# Successive mutations in a minibinder against NtrX

The target is the nitrogen assimilation regulatory protein NtrX from Roseibium.

Target sequence: MGMRMAQILLIDDDADLVELFADMLSHDGFKVSTAETFQAGIDLIRNGFVPDAMIVDFWIGNEDPVGFLDAVKAEHPDIPFLIISGGRDALSLEMTQAVAEISGAVVFLQKPFRRADLTSALNGILATN

Starting binder sequence: GKLRKYELYVEDDENGGVPVHWEAYYVIMEDGTVTIQFLEADVPDISEEFFDKAVREFYEQVQ

In silico complex, binder last:
């Protein structure tokens, strides 16, 4: 009792990468739920799943990432975000500022990264809440 | 799936050129572009400079 695993919602449209990250995080002591689209992630939250933090690949298909973050914040303003982006597809300064204005509890992690980078970033955003 | 794994040895310039084993996970985009997603060494305490070297050597080897 009292030893509750942090619950993470991981959203990325690459199923193999999702599996890799979910396995890594589970071995590090997190409980991971996954979604391959922003809409699937929102559906989970609206069905009663409230994660302790979200890990979100910013560029998923044709979905609107800023609109997604805004929608989640409207329902759950305290859920922190770890935003993952690709190298050359990294967020512009203007986009980074827009995301930060939506949620004050956001950290950015640029691909590629190491296991320790992912775990450290996640623990960091969980500690600020 | 489309995620692929590539293993390589990269010499650590800060440690006498000792070769270190790395695993790189990458995808091949529709236009043929190789894009690395995740990269890990078998040893801890990798400097940012060594990590950057490993990324560069991956792209040099995977054409």

All structures and binding effects described here are computational predictions, and none has been measured.

## Round 1: Leu39Met, Asp45Tyr and Val55Trp

In the binder, Leu39 forms a backbone-to-backbone hydrogen bond with the target's Phe113, helical Val55 grazes the target's Pro112, and loop residue Asp45 makes no lasting contact. For Leu39Met, Asp45Tyr and Val55Trp together, the predicted binding verdict is strongly unfavorable. No reliable complex emerges. Tryptophan may be too bulky for position 55, but the mutations cannot be judged separately, and the starting design remains the parent sequence.

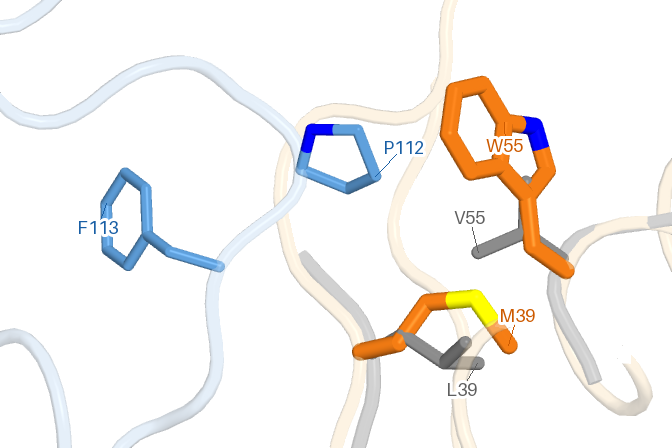
Leu39Met and Val55Trp near the target's Pro112 and Phe113, with old side chains gray, new ones orange and target residues blue. Here and below, any dashes link polar atoms that lie close in one sampled model; the text follows the consensus of the predictions, so the two can differ.

## Round 2: Lys2Asn, Leu3Tyr and Phe38Met

In the binder's opening loop, Lys2 brushes the target's Asp16, and Leu3 rests against Asp16 and Leu17. Phe38, on the third strand, lies among the target's Leu20, Phe21, Met24 and Phe113 to Arg115. Given these mutations, the model expects diminished binding, and they are discarded.

Asn2 settles against Asp16, while Tyr3 shifts to the target's Glu19 and Leu20 and hydrogen-bonds to its Asp23. Met38 loses Leu20. Although other binder residues gain contacts, a flexible methionine may fill this largely hydrophobic site less well than a ring.

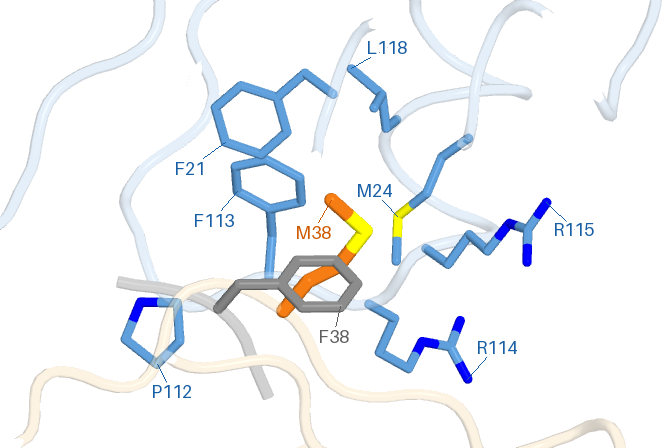
Phe38Met among the target's Phe21, Met24, Pro112 to Arg115 and Leu118.

## Round 3: Ala41Pro

Ala41, at the end of the binder's third strand, has no persistent contact with the target. The Ala41Pro change seems to help predicted binding, and it enters the parent sequence. Pro41 lies against the target's Arg114 in this model. Its ring may offer a surface for the arginine's aliphatic stem while stiffening the binder's backbone.

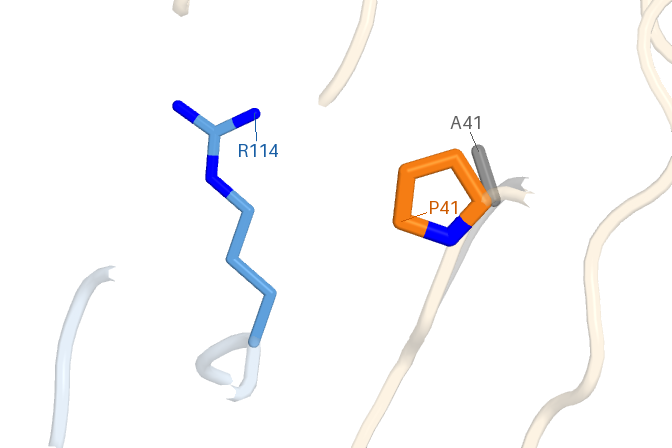
Ala41Pro beside the target's Arg114.

## Round 4: Lys2Phe, Ile36Ser and Glu40Asp

Binder Lys2 skims the target's Asp16, while on the third strand Ile36 leans on the target's Pro112 and Glu40 hydrogen-bonds to its Arg115 backbone. Predicted binding after these mutations is far worse than that of the parent sequence, which is retained. The variant has no dependable placement. Serine removes a nonpolar surface and aspartate shortens the reach toward Arg115, so either might contribute, as might Phe2.

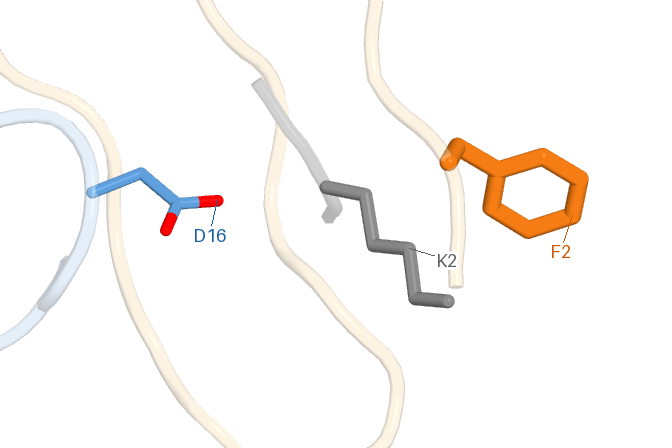
Lys2Phe near the target's Asp16, with the variant overlaid on the earlier design's pose.

## Round 5: Phe38His

Binder Phe38 sits between the target's helical Leu20, Phe21 and Met24 and its Phe113 to Arg115 segment. Looking at Phe38His, the computed verdict is unfavorable, so phenylalanine stays. His38 preserves most contacts and hydrogen-bonds to the Phe113 backbone, but loses Arg115, and binder Leu3 gives up a backbone hydrogen bond to the target's Asp16. The new bond probably fails to repay the cost of putting a polar ring among hydrophobic side chains.

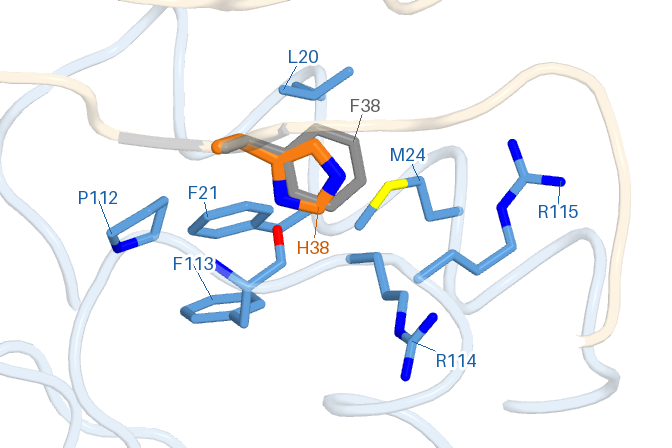
Phe38His among the target's Leu20, Phe21, Met24 and Pro112 to Arg115.

## Round 6: Lys2Pro, Tyr25Trp and Phe38His

Here the Phe38 mutation is combined with changes to binder Lys2, near the target's Asp16, and second-strand Tyr25, which covers the target's Leu20. Given this combination, binding is expected to weaken, and the parent sequence stands.

Pro2 makes no sustained contact, Trp25 still meets Leu20, and His38 holds only the target's Phe21 and Met24. Hydrogen bonds from binder Leu3, Leu39 and Glu40 disappear. Histidine is unfavorable on its own, and the added mutations may loosen the strand further.

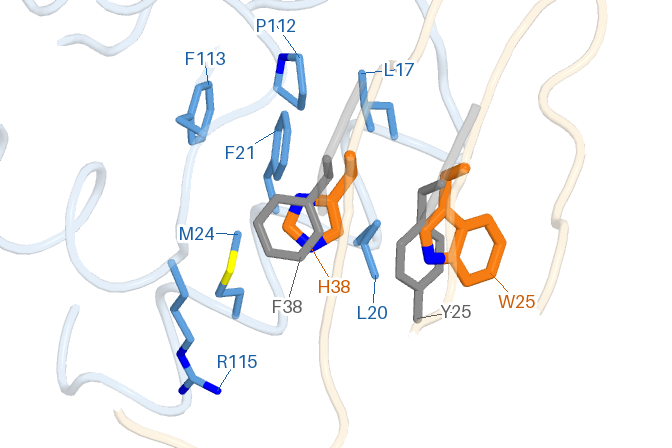
Phe38His and Tyr25Trp with the target's Leu17, Leu20, Phe21, Met24, Pro112, Phe113 and Arg115.

## Round 7: Phe51His

Phe51 projects from the binder's helix onto the target's Pro112, Phe113 and Arg114. The Phe51His change seems to hurt predicted binding severely and is not kept. The model cannot place the variant with confidence. A large nonpolar ring is probably needed here, whether to cover the target's loop or to support the binder's own fold.

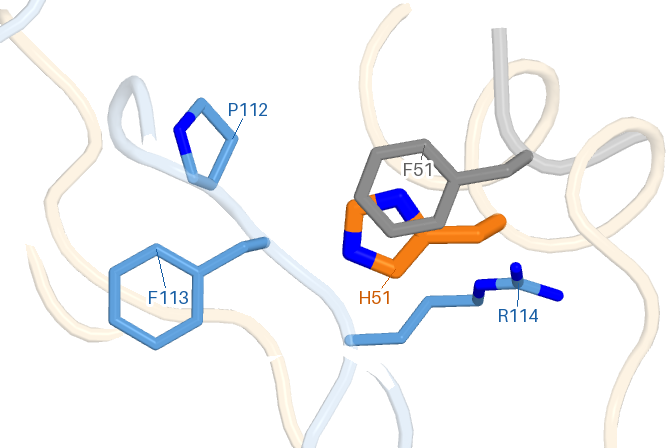
Phe51His beside the target's Pro112, Phe113 and Arg114.

## Round 8: Ile36Val

Ile36, on the binder's third strand, touches the target's Pro112. Modelled binding after Ile36Val is better than that of the parent sequence, and valine is carried forward. Val36 keeps the proline contact, while the target's Arg88 gains a salt bridge with binder Asp31 and a hydrogen bond with Thr33. The smaller side chain, still branched and suited to a strand, may let this region settle closer to the target.

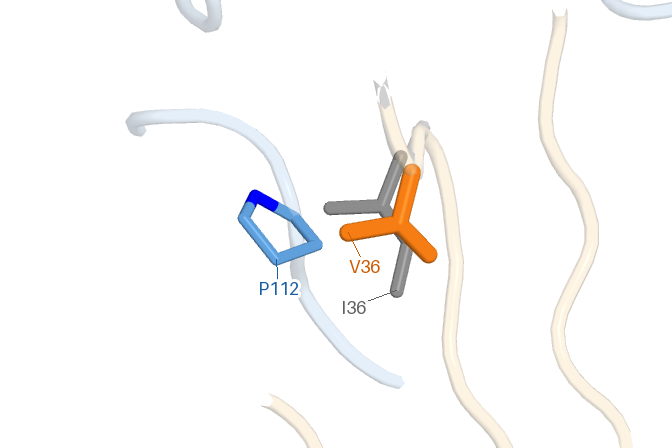
Ile36Val against the target's Pro112.

## Round 9: Met29Leu

Met29, on the binder's second strand, only grazes the target's Arg88. For Met29Leu, the predicted verdict is neutral, and methionine is retained. Leu29 loses that touch, and binder Glu48 comes near the like-charged Asp117 of the target. Both differences appear too peripheral to matter.

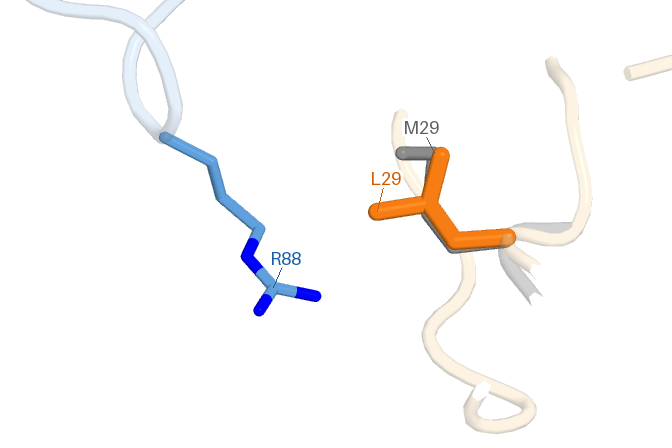
Met29Leu near the target's Arg88.

## Round 10: Gly1Ser, Thr35Gln and Leu39Met

Binder Gly1 lightly touches the target's Asp14 and Asp16, and third-strand Thr35 its Gly87 and Arg88. Leu39 pairs with the target's Phe113 backbone. Given these mutations, the model expects improved binding, and all three join the parent sequence.

Ser1 has no regular contact, Gln35 remains marginal, and Met39 keeps the backbone bond, so the contacts do not explain the gain. Methionine at 39 is evidently acceptable here, which casts suspicion on its companions in round 1.

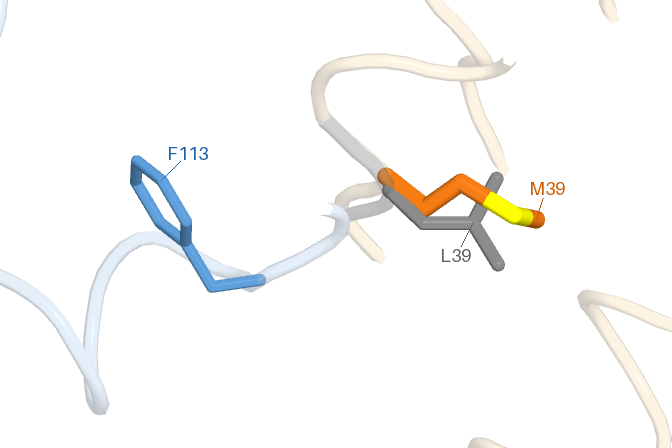
Leu39Met beside the target's Phe113.

## Round 11: Tyr25Trp, Ser47Ala and Val55Ala

Binder Tyr25 lies on the target's Leu20, loop residue Ser47 brushes its Arg114, and Val55 now rests on its Pro112. These changes seem to hurt computed binding greatly, and none is adopted. No credible pose results. Alanine at 55 may leave Pro112 poorly covered, although the larger ring at 25 or the lost hydroxyl at 47 could also be responsible.

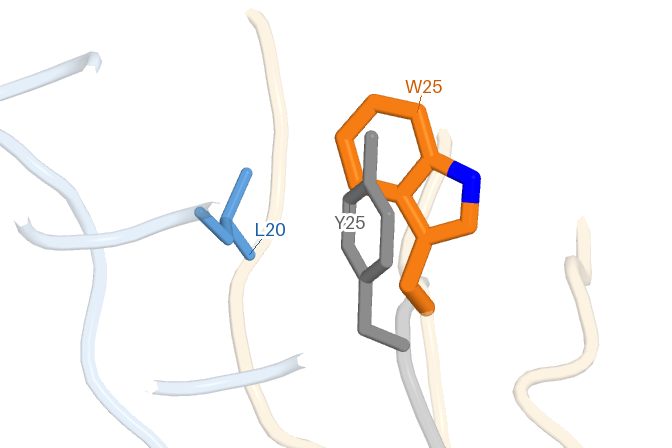
Tyr25Trp near the target's Leu20, with the variant overlaid on the earlier design's pose.

## Round 12: Met39Leu

This mutation restores the original residue at binder position 39, where methionine's backbone bonds to the target's Phe113. Predicted binding after Met39Leu is far worse than that of the parent sequence, so Met39 stays. The complex can no longer be modelled reliably.

Methionine therefore matters in this background, perhaps because its unbranched chain fits more easily. A backbone bond alone cannot explain the preference, and earlier designs accommodate leucine, so the effect appears to depend on the surrounding sequence.

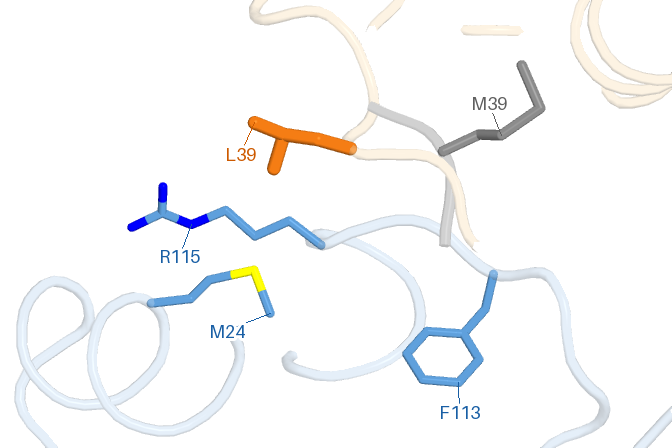
Met39Leu near the target's Met24, Phe113 and Arg115, with the variant overlaid on the earlier design's pose.

## Round 13: Pro44Glu

Pro44 occupies a binder loop and does not consistently reach the target. Looking at Pro44Glu, the modelled verdict is neutral, and proline is kept. Glu44 also stays clear of the target, which probably explains why the added charge matters little.

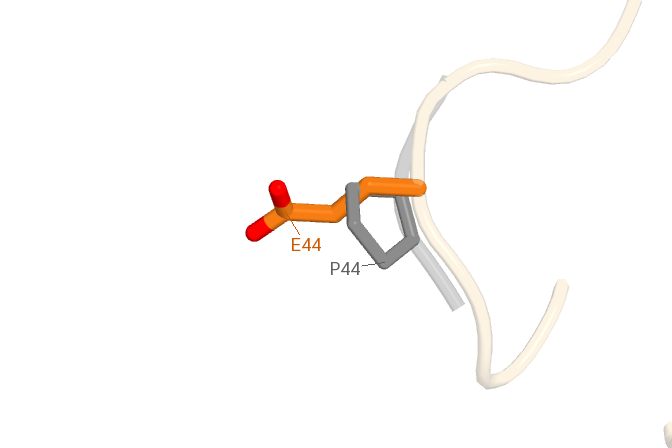
Pro44Glu, with no target residue close enough to be drawn.

## Round 14: Gln35Asn

Gln35, on the binder's third strand, skims the target's Gly87 and Arg88. Given Gln35Asn, the model expects essentially unaltered binding, and glutamine remains. Asn35 makes the same faint contacts, suggesting that the length of the amide side chain is unimportant.

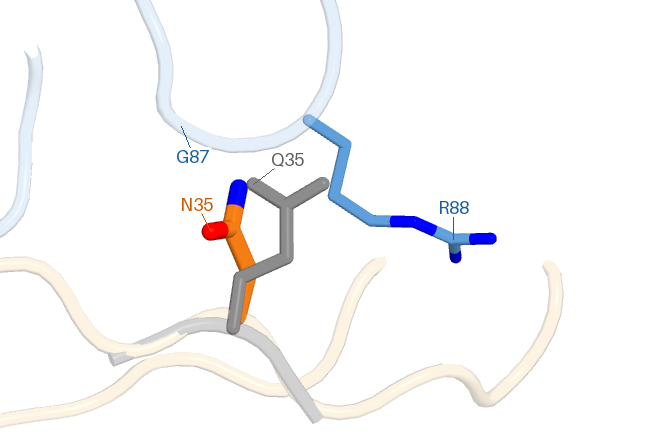
Gln35Asn near the target's Gly87 and Arg88.

## Round 15: Met29Asn

In the current parent sequence, binder Met29 makes no lasting contact with the target. The Met29Asn change seems to do little to predicted binding and is left aside. Asn29 just reaches the target's Arg88. With both leucine and asparagine tolerated, this position appears to contribute little.

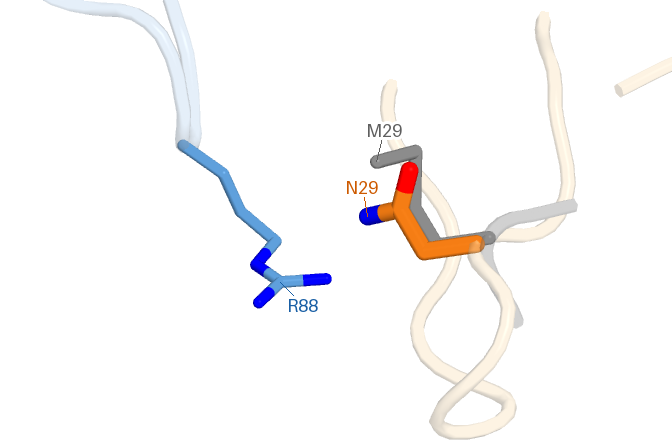
Met29Asn near the target's Arg88.

## Round 16: Val27Thr

Val27, on the binder's second strand, has only a glancing contact with the target's Asp14. Computed binding after Val27Thr is far worse than that of the parent sequence, and valine is retained.

Thr27 loses that contact, and the neighboring strand rearranges. Binder Gln37 abandons its packing and hydrogen bond with the target's Lys111 in favor of Phe21 and the Phe113 backbone, while the target's Leu20 passes from binder Phe38 to Met39. Since threonine resembles valine in shape, its hydroxyl may disturb nonpolar packing that positions the strand.

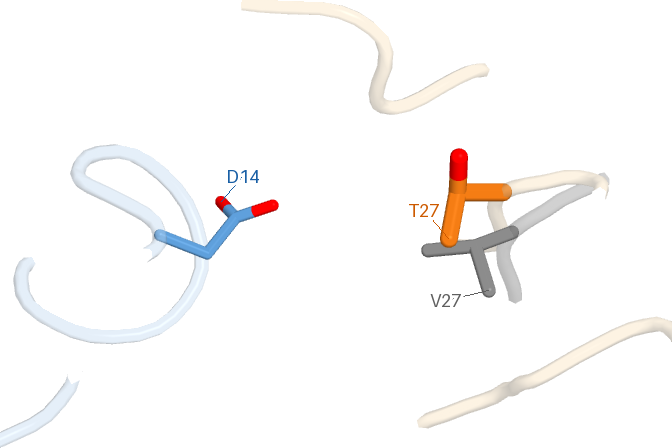
Val27Thr near the target's Asp14.

## Round 17: Ile46Val

Ile46, in a binder loop, rests against the target's Arg114 and hydrogen-bonds to it through the backbone. For Ile46Val, the predicted verdict is neutral, so isoleucine stays. Val46 preserves both interactions, suggesting that the extra carbon is dispensable.

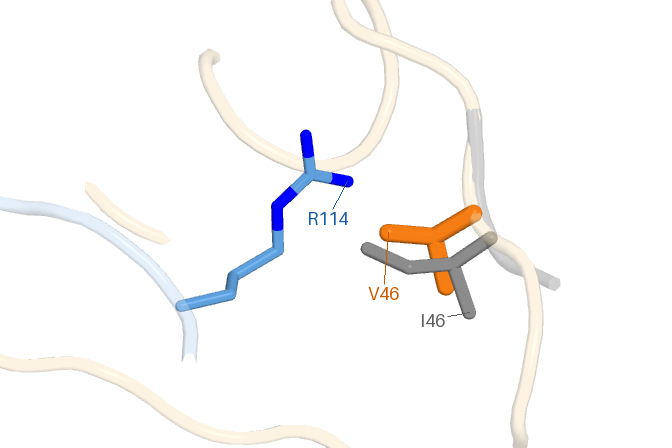
Ile46Val beside the target's Arg114.

## Round 18: Asp31Tyr, Gln37Ile and Ile46Lys

Binder Asp31 forms a salt bridge from its loop to the target's Arg88. Gln37 contacts the target's Leu17 and Lys111, hydrogen-bonding to the latter, and Ile46 adjoins its Arg114. Given these mutations, expected binding is about the same, and the parent sequence is unchanged.

Tyr31 loses the salt bridge, and Lys46 keeps only the backbone bond. Ile37 still touches Leu17 and Lys111 but exchanges the lysine hydrogen bond for backbone pairing with the target's Phe113, while binder Gln35 moves against Arg88. Gains may offset losses, or the lost interactions may be minor.

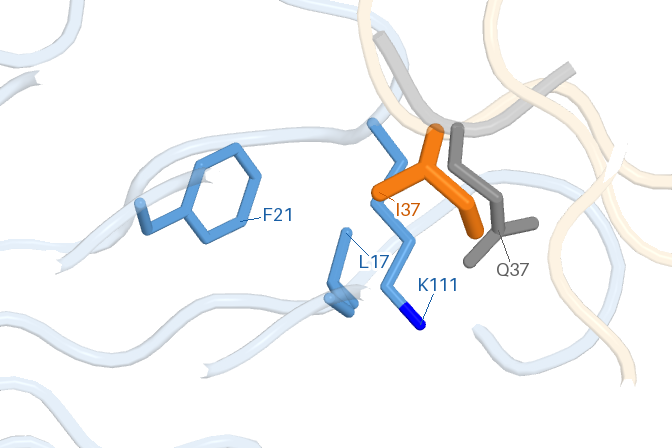
Gln37Ile among the target's Leu17, Phe21 and Lys111.

## The resulting design

The best design comes from round 10 and carries Gly1Ser, Thr35Gln, Ile36Val, Leu39Met and Ala41Pro. It is predicted to bind far better than the starting design, with a confidently modelled interface.

Final binder sequence: SKLRKYELYVEDDENGGVPVHWEAYYVIMEDGTVQVQFMEPDVPDISEEFFDKAVREFYEQVQ

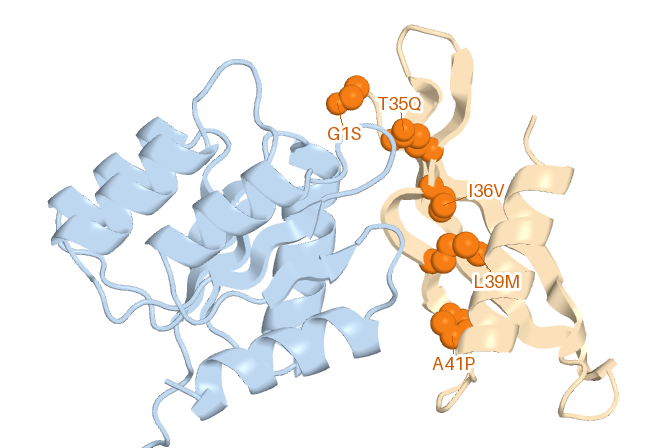
The final complex, with the target pale blue, the binder pale orange and side chains that differ from the start as orange spheres.

## What the target asks of a binder

The predictions favor a binder strand running along the target's Lys111 to Arg115, secured by hydrogen bonds from the Met39 backbone and from Glu40. They favor phenylalanine at binder position 38, facing the target's Leu20, Phe21 and Met24, and at 51, over its Pro112 to Arg114. Valine is preferred to isoleucine at 36, proline to alanine at 41 and, in the final background, methionine to leucine at 39. Binder Leu3, Tyr25 and Val55 supply further nonpolar cover, though none is tested alone.

Binder positions 29, 35, 44 and 46 tolerate the single substitutions tried, and the salt bridge to the target's Arg88 appears replaceable. The predictions argue most clearly against polar replacements for binder Phe38, Phe51 and Val27, even though the last of these scarcely touches the target.